Nanobody variants against a Cytophagales Fe2OG dioxygenase domain

The starting design is a nanobody (VHH) that sits on a group of surface loops of an Fe2OG dioxygenase domain-containing protein from Cytophagales. All structures and binding effects described here come from prediction, and none has been measured.

Target sequence: MPRLFPYMHVENFLDEDLSQQLLAYAVNNKDIYTHSLVGKENKINEKVRISHVSRELGPWEKVIQEKVEAFYPQIRQGLGMADFNKRKNFEIELAAHGDGAFFKPHIDMRLGETGDRVISAVYYLHGTPKNFAGGGLKIYPMEIFPGDDQPVVLEPTHNSLAVFQSYVHHEVLPVSCPSGEFQDYRFAINCWIHKA

Starting nanobody: QVKLEESGGGLVQAGGSLRLSCAASGSTRGIVVMGWFRQAPGKEREFVADITWRFGDTYYADSVKGRFTIYRDNYKNTVYLQMNSLKPEDTAVYYCNARIGLDVQDYWGQGTQVTVSS

In silico complex, binder last:
């Protein structure tokens, strides 16, 4: 019997006031972002990824962790996962994707440094109106889900949460942001739940 | 359960080459990433290289970049490590490691000895 591999896409994840406070933080702190690091040399590699990221979430790190942790039972149910021993602190990263930004297909956990990531959650933010195109999250099926051979694309709608297991191949499709203005970018808060 | 068996280790002179193999058997449908670690006597196990199963993306430790090449054969559920320009500091037991998507635990092989003489 064909079926899709497990993922979640939750609309209106946070109350609107909180989502707007997070967006304001992301937009108003351009100077906290640095060019993302990927690849074999742990360096900037624009053939693989173009994005800007920050681990400086100020007061919002704790807020995001608490909201995602409260949702963890629903995440387990939606992904079909048994409970596991979680690391107490979640790994949280703010990302900004401007014109031409993308991330080629990858997995969030590798054998080395990222090997303890289990759940990937991505919370999306953008201004109103939305002044970018593209930037969808393309999620690839795994061989272990028979009959499930087509990828899906989740749209990065404001205040939505995408959730998948960190072993799942995915990519960020190219972003088009003609204005080039930072307030018009595609923003995301990445959250990884680690095994202890 | 997945079983990993390494082979191809041995004794070689500095500057020489070896090819390690790791064959996965059992419940292998969900392999996501496989790779190699090594442990020299009295040292902690260290990452060497890995490769993703679907797209074949590779990652290497700095100490082996340009000398070692990891590749896979998905039909045989086997990963290989081609080790060129070997140095005495490459001497270690090399362990295969695999991550299965439905399982949060790692699977390890028993290890294969590589000895590089000067």
């Amino acid at each position: 019997m064909p079926r899709l591999f497990p993922y979640m896409h939750v609309e209106n994840f946070l109350d609107e006031d909180l989502s707007q406070q997070l967006l304001a933080y992301a937009v108003n702190n351009k100077d906290i972002y640095t060019h993302s690091l990927v690849g074999k040399e742990n360096k900037i590699n624009e053939k693989v990824r173009i994005s800007h990221v920050s681990r400086e979430l100020g007061p919002w790190e704790k807020v995001i962790q608490e909201k995602v942790e409260a949702f963890y039972p629903q995440i387990r149910q939606g992904l079909g996962m048994a409970d596991f021993n979680k690391r107490k602190n979640f790994e949280i990263e703010l990302a900004a994707h401007g014109d031409g930004a993308f991330f080629k297909p990858h997995i969030d956990m590798r054998l080395g440094e990222t090997g303890d990531r289990v759940i990937s959650a991505v919370y999306y933010l953008h201004g109103t109106p939305k002044n970018f195109a593209g930037g969808g999250l393309k999620i690839y099926p795994m061989e272990i889900f028979p009959g499930d051979d087509q990828p899906v694309v989740l749209e990065p709608t404001h205040n939505s949460l995408a959730v998948f297991q960190s072993y799942v191949h995915h990519e960020v499709l190219p972003v088009s942001c003609p204005s080039g203005e930072f307030q018009d970018y595609r923003f995301a808060i990445n959250c990884w739940i680690h095994k202890a | 359960q997945v079983k990993l068996e390494e082979s191809g280790g041995g004794l070689v002179q500095a500057g020489g080459s070896l090819r390690l193999s790791c064959a996965a058997s059992g419940s292998t449908r969900g392999i996501v990433v496989m790779g190699w670690f090594r442990q020299a006597p009295g040292k902690e196990r260290e990452f060497v290289a890995d490769i993703t199963w679907r797209f074949g993306d590779t990652y290497y430790a700095d100490s082996v970049k340009g000398r070692f090449t990891i590749y896979r054969d998905n039909y045989k559920n086997t990963v290989y490590l081609q080790m060129n320009s070997l140095k005495p500091e490459d001497t270690a037991v090399y362990y295969c490691n695999a991550r299965i998507g439905l399982d949060v635990q790692d699977y390890w092989g028993q290890g294969t000895q590589v000895t590089v003489s000067s």

Residues are numbered sequentially along each chain, without an antibody numbering scheme. The nanobody's V33, F37, F47 and N97 surround target L111, while its D50 forms a salt bridge with target R110. In CDR2, R54 and F55 lie against target Y140 and H169, and CDR3 reaches target M109 and K195. Mutations are always in the nanobody, and each variant is made from the parent, the best design up to that point.

1. D50Y. In the parent, D50 of CDR2 pairs with target R110, hydrogen-bonds to the backbone of target L111 and rests against that leucine. Computed against the parent, the mutation is negative for binding. Y50 contacts target M109 and L111 and bonds to the M109 backbone, but the salt bridge is gone, as are the contacts that nanobody T52 and D57 make with R110. A bulky, neutral ring probably cannot hold the arginine in place as the short carboxylate does.

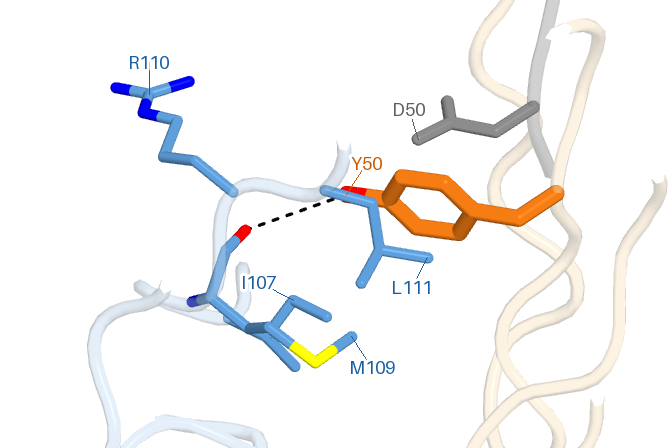
D50Y beside target I107, M109, R110 and L111, with the old side chain in gray, the new one in orange and target residues in blue. The close-ups each come from a single predicted structure, whose polar contacts are dashed; the description keeps to bonds found in a majority of the models.

2. L102Y+D106H. Both sites are in CDR3, where L102 grazes target Y167 and D106 grazes target K195. This variant is predicted to bind more tightly and becomes the parent. Y102 remains peripheral, while H106 joins the residues around target L111. Nanobody R99 also reaches L111, and V32 picks up target M142. Fuller burial of the leucine may explain the gain, though the two mutations cannot be separated here.

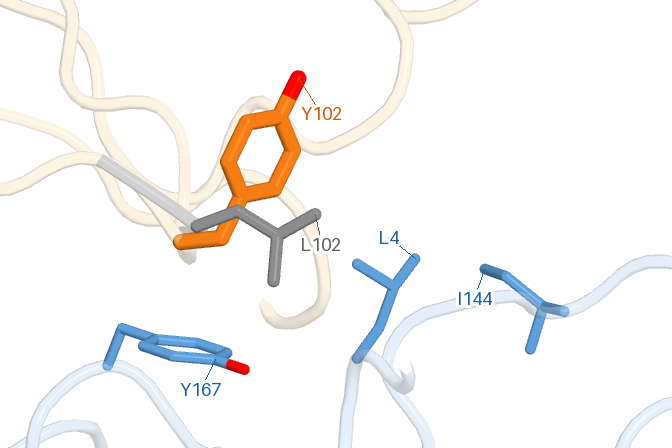
L102Y with target L4, I144 and Y167.

3. T52Y+D57Q. In CDR2, T52 lies against target I107 and R110, and the backbone of D57 hydrogen-bonds to R110. The pair gives a large loss in predicted affinity. Y52 keeps both neighbors and adds a hydrogen bond to R110, but Q57 loses the backbone bond to that arginine and bonds to the backbone of target P105 instead. The large tyrosine may crowd R110, although either mutation could be responsible.

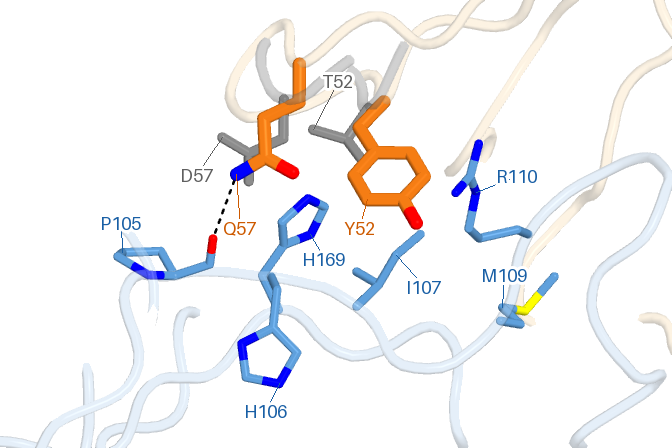
T52Y and D57Q near target P105, H106, I107, M109, R110 and H169.

4. D57F. D57 holds target R110 through its main chain. The computed effect of the mutation on binding is negative. F57 retains that bond and leans on target P105, while nanobody V32 loses target M142. Since the main-chain bond survives, the likely cost is a large hydrophobic ring at a polar spot next to the arginine.

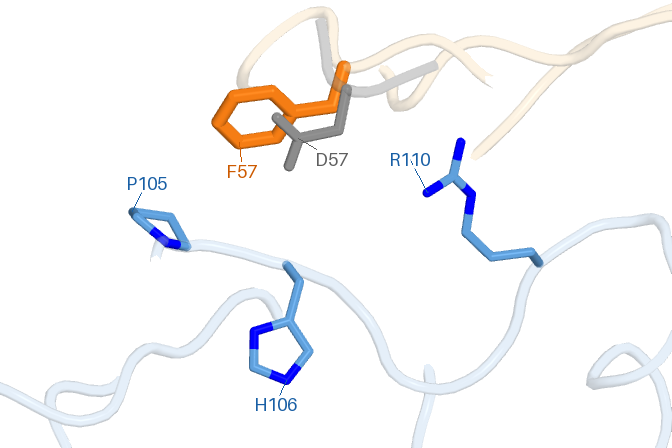
D57F with target P105, H106 and R110.

5. I51S+Y59F. I51 in CDR2 only brushes target R110. Y59 rests on target G39 and K40 and, in this parent, hydrogen-bonds to the K40 backbone. The variant is expected to bind about as tightly as the parent, which is kept. S51 has no lasting contact with the target, F59 keeps only G39, and nanobody R29 gains target I144. The tyrosine's hydrogen bond appears to be worth little, unless the other changes offset its loss.

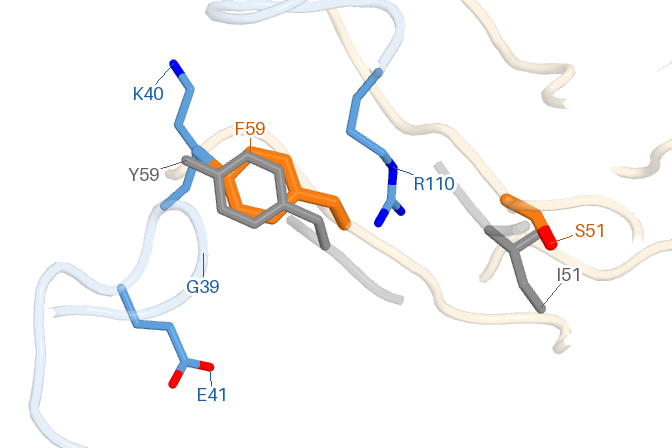
Y59F and I51S with target G39, K40, E41 and R110.

6. F55I+N97I. F55 in CDR2 spans target P105, Y140 and H169, and N97 in CDR3 touches target L111. Predicted affinity falls. I55 no longer reaches Y140, and although I97 still meets L111, nanobody H106 loses it. Isoleucine may cover the target's rings less well than phenylalanine does, or a branched residue at 97 may disturb the packing around the leucine.

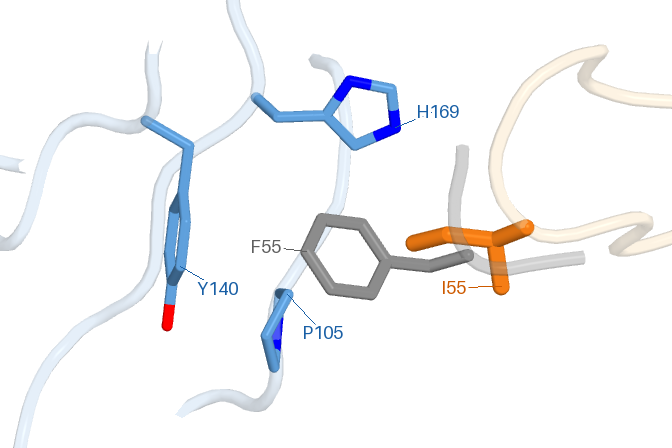
F55I against target P105, Y140 and H169.

7. D57N+Y102L. D57 makes its backbone bond to target R110, and Y102 has only a glancing contact with target Y167. Computed binding is flat, so the parent stays. N57 preserves the bond, L102 settles on target I144, and nanobody V32 loses target M142. Position 57 seems not to need a negative charge. The tolerated return to leucine also hints that D106H matters more in variant 2, though D57N clouds that comparison.

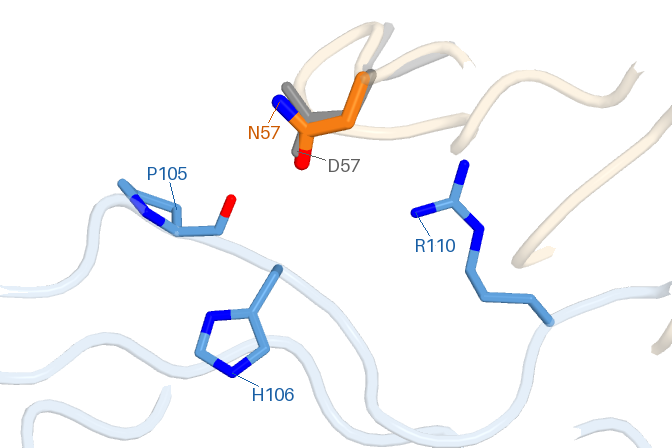
D57N with target P105, H106 and R110.

8. D57E+R99Q. D57 is backbone-bonded to target R110. R99 in CDR3 contacts target M109 and L111 and bonds to the G115 backbone, but its positive charge is close to that of target K195. The variant is predicted to bind about as well as the parent and is not carried forward. E57 keeps the R110 bond and adds one to target H169, while Q99 retains only M109. Relief of the charge repulsion may be cancelled by the contacts given up.

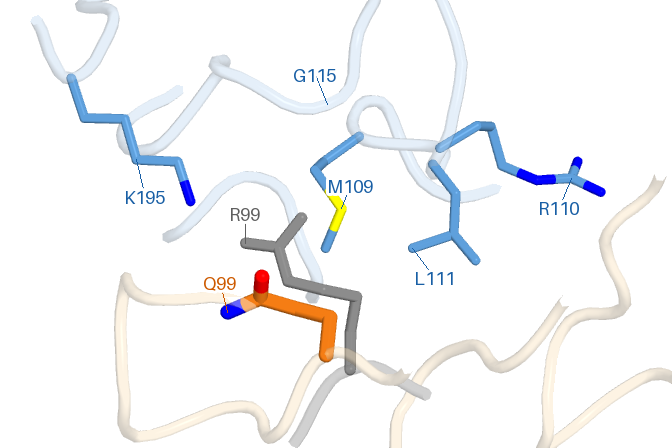
R99Q with target M109, R110, L111, G115 and K195.

9. R99F+G101A. R99 again starts against target M109, L111 and G115, with K195 nearby, and G101 in CDR3 just reaches target M142 and Y167. Predicted affinity rises, making this the new parent. F99 lies on M109 and Y167, and A101 meets target F5, M142 and Y167. Nanobody V104 gives up target V118 and K195, and H106 leaves L111. CDR3 seems to benefit from presenting nonpolar surface to the patch around Y167. Variant 8 suggests that removing the charge at 99 is not enough, but neither mutation here is tested alone.

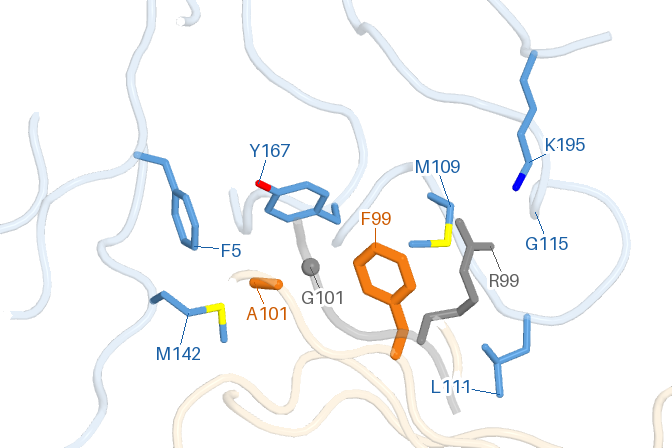
R99F and G101A among target F5, M109, L111, G115, M142, Y167 and K195.

10. V104A. In this parent, V104 of CDR3 only skims target Y167. The computed effect is positive for binding, and the mutation is carried forward. A104 is just as marginal a contact, but nanobody R29 and A101 both gain target I144. The benefit is probably indirect, with a smaller side chain letting the loop settle toward that isoleucine.

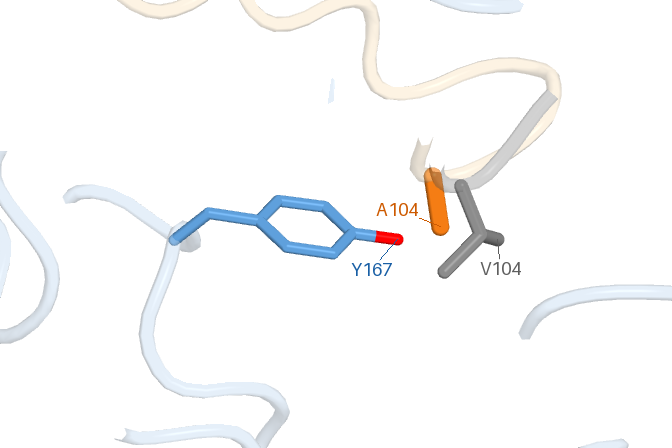
V104A next to target Y167.

11. T58L+Y102F. T58 in CDR2 is at the fringe of target R110, and Y102 now lies on target M1 and I144. The variant is modelled to bind about as tightly as the parent, which stands. L58 stays at the fringe, F102 keeps both contacts, and nanobody D50 adds a packing contact with R110. The hydroxyl at 102 appears dispensable, as expected beside two nonpolar side chains.

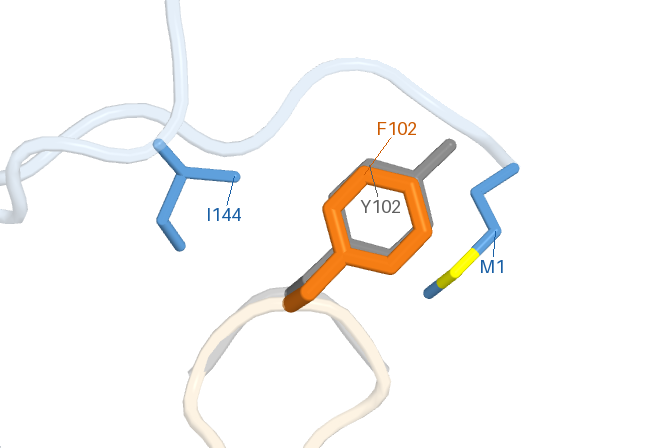
Y102F with target M1 and I144.

12. G35S+D50E. G35 in CDR1 has minimal contact with target L111, while D50 supplies the salt bridge to target R110 and the bond to the L111 backbone. Predicted affinity drops sharply. S35 hardly touches the leucine, and E50 loses both polar interactions despite keeping the charge. As with D50Y, nanobody V33 loses L111, and T52 and D57 lose R110. The site probably needs the exact reach of aspartate, although G35S may share the blame.

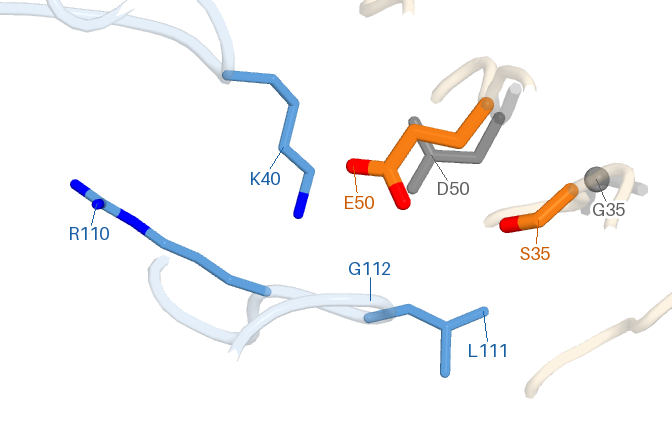
D50E and G35S with target K40, R110, L111 and G112.

13. D57P+D103K. D57 provides the main-chain bond to target R110, and D103 in CDR3 grazes target M1. Against the parent, the computed effect on binding is strongly negative. P57 loses the bond and merely brushes target H169, and K103 has a faint contact with target F84. Nanobody Y59, K65 and A101 lose target G39, E41 and I144, respectively. Proline lacks an amide hydrogen and restricts the backbone, so it may distort CDR2, but the charge reversal at 103 could also contribute.

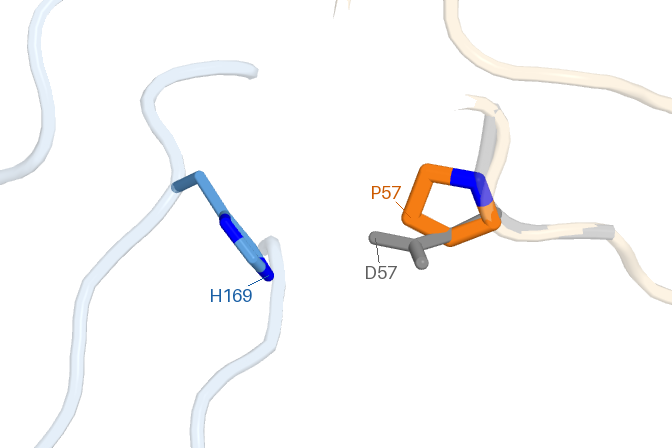
D57P near target H169, with the old binder superimposed on the new pose.

14. A104F. A104 sits at the edge of target Y167. This variant is predicted to bind less tightly than the parent. F104 makes real contact with target Q165 and Y167, but nanobody A101 loses target I144 and Y102 loses target M1. The ring likely props the loop away from those residues, which fits the preference for alanine over valine at this position.

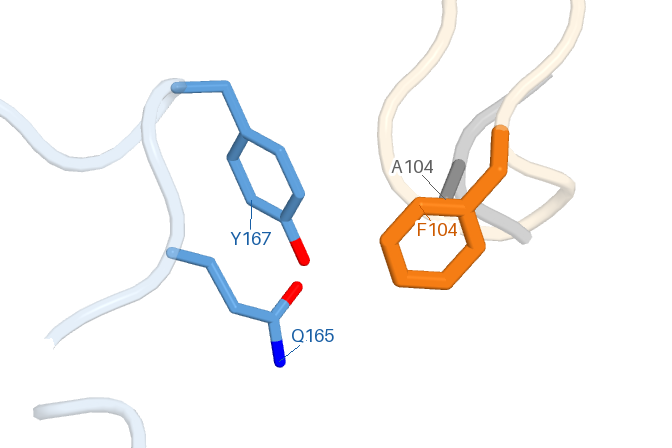
A104F with target Q165 and Y167.

15. D57E. D57 contacts target R110 through its backbone hydrogen bond. Predicted affinity is level with the parent's, and the aspartate stays. As in variant 8, E57 keeps that bond and reaches target H169. The extra hydrogen bond brings no evident benefit, perhaps because ordering a longer side chain costs about as much as it gains.

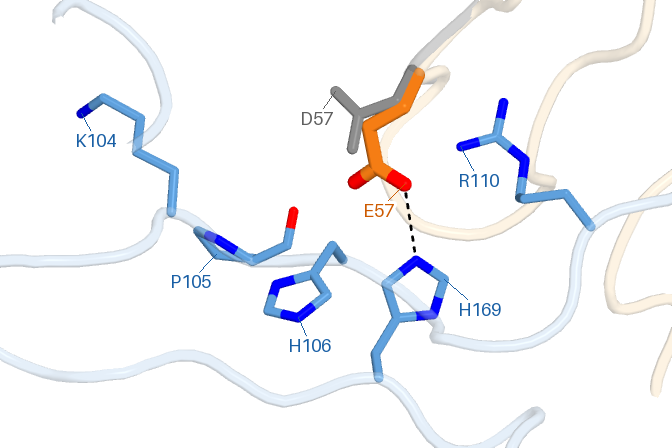
D57E with target K104, P105, H106, R110 and H169.

The best design overall is variant 10, which carries R99F+G101A+L102Y+V104A+D106H, all in CDR3. It is predicted to bind far better than the starting nanobody, and its interface is modelled with confidence.

Final nanobody: QVKLEESGGGLVQAGGSLRLSCAASGSTRGIVVMGWFRQAPGKEREFVADITWRFGDTYYADSVKGRFTIYRDNYKNTVYLQMNSLKPEDTAVYYCNAFIAYDAQHYWGQGTQVTVSS

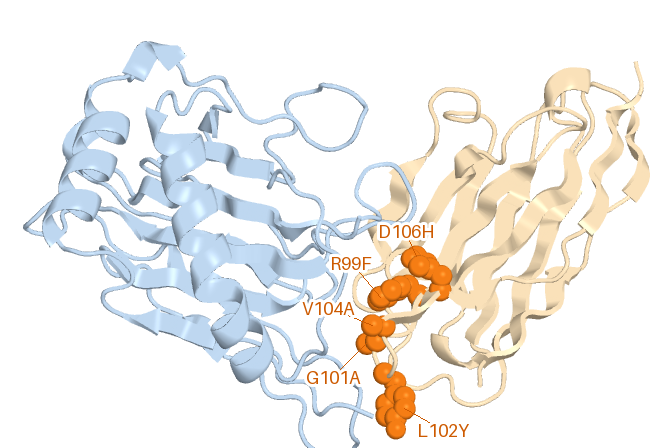
The final complex, with the target in pale blue, the nanobody in pale orange and the side chains that differ from the start as orange spheres.

The predictions favor a binder anchored on target R110 and L111. That means aspartate at nanobody position 50, with V33, F37, F47 and N97 enclosing the leucine, and an intact backbone bond from position 57 to the arginine. Aspartate, glutamate or asparagine suits 57, whereas phenylalanine does not, and the variants carrying proline or glutamine there lose the bond. Small T52 and aromatic F55 are best retained, though each is changed only alongside another mutation.

In CDR3, the predictions favor nonpolar contact with target M109, Y167, I144 and M1. Phenylalanine at 99 together with alanine at 101 provides it, with tyrosine or phenylalanine at 102 and a small residue at 104. The changes to avoid are a longer side chain at 50, bulk at 104, and any added contact that comes at the expense of the hold on R110.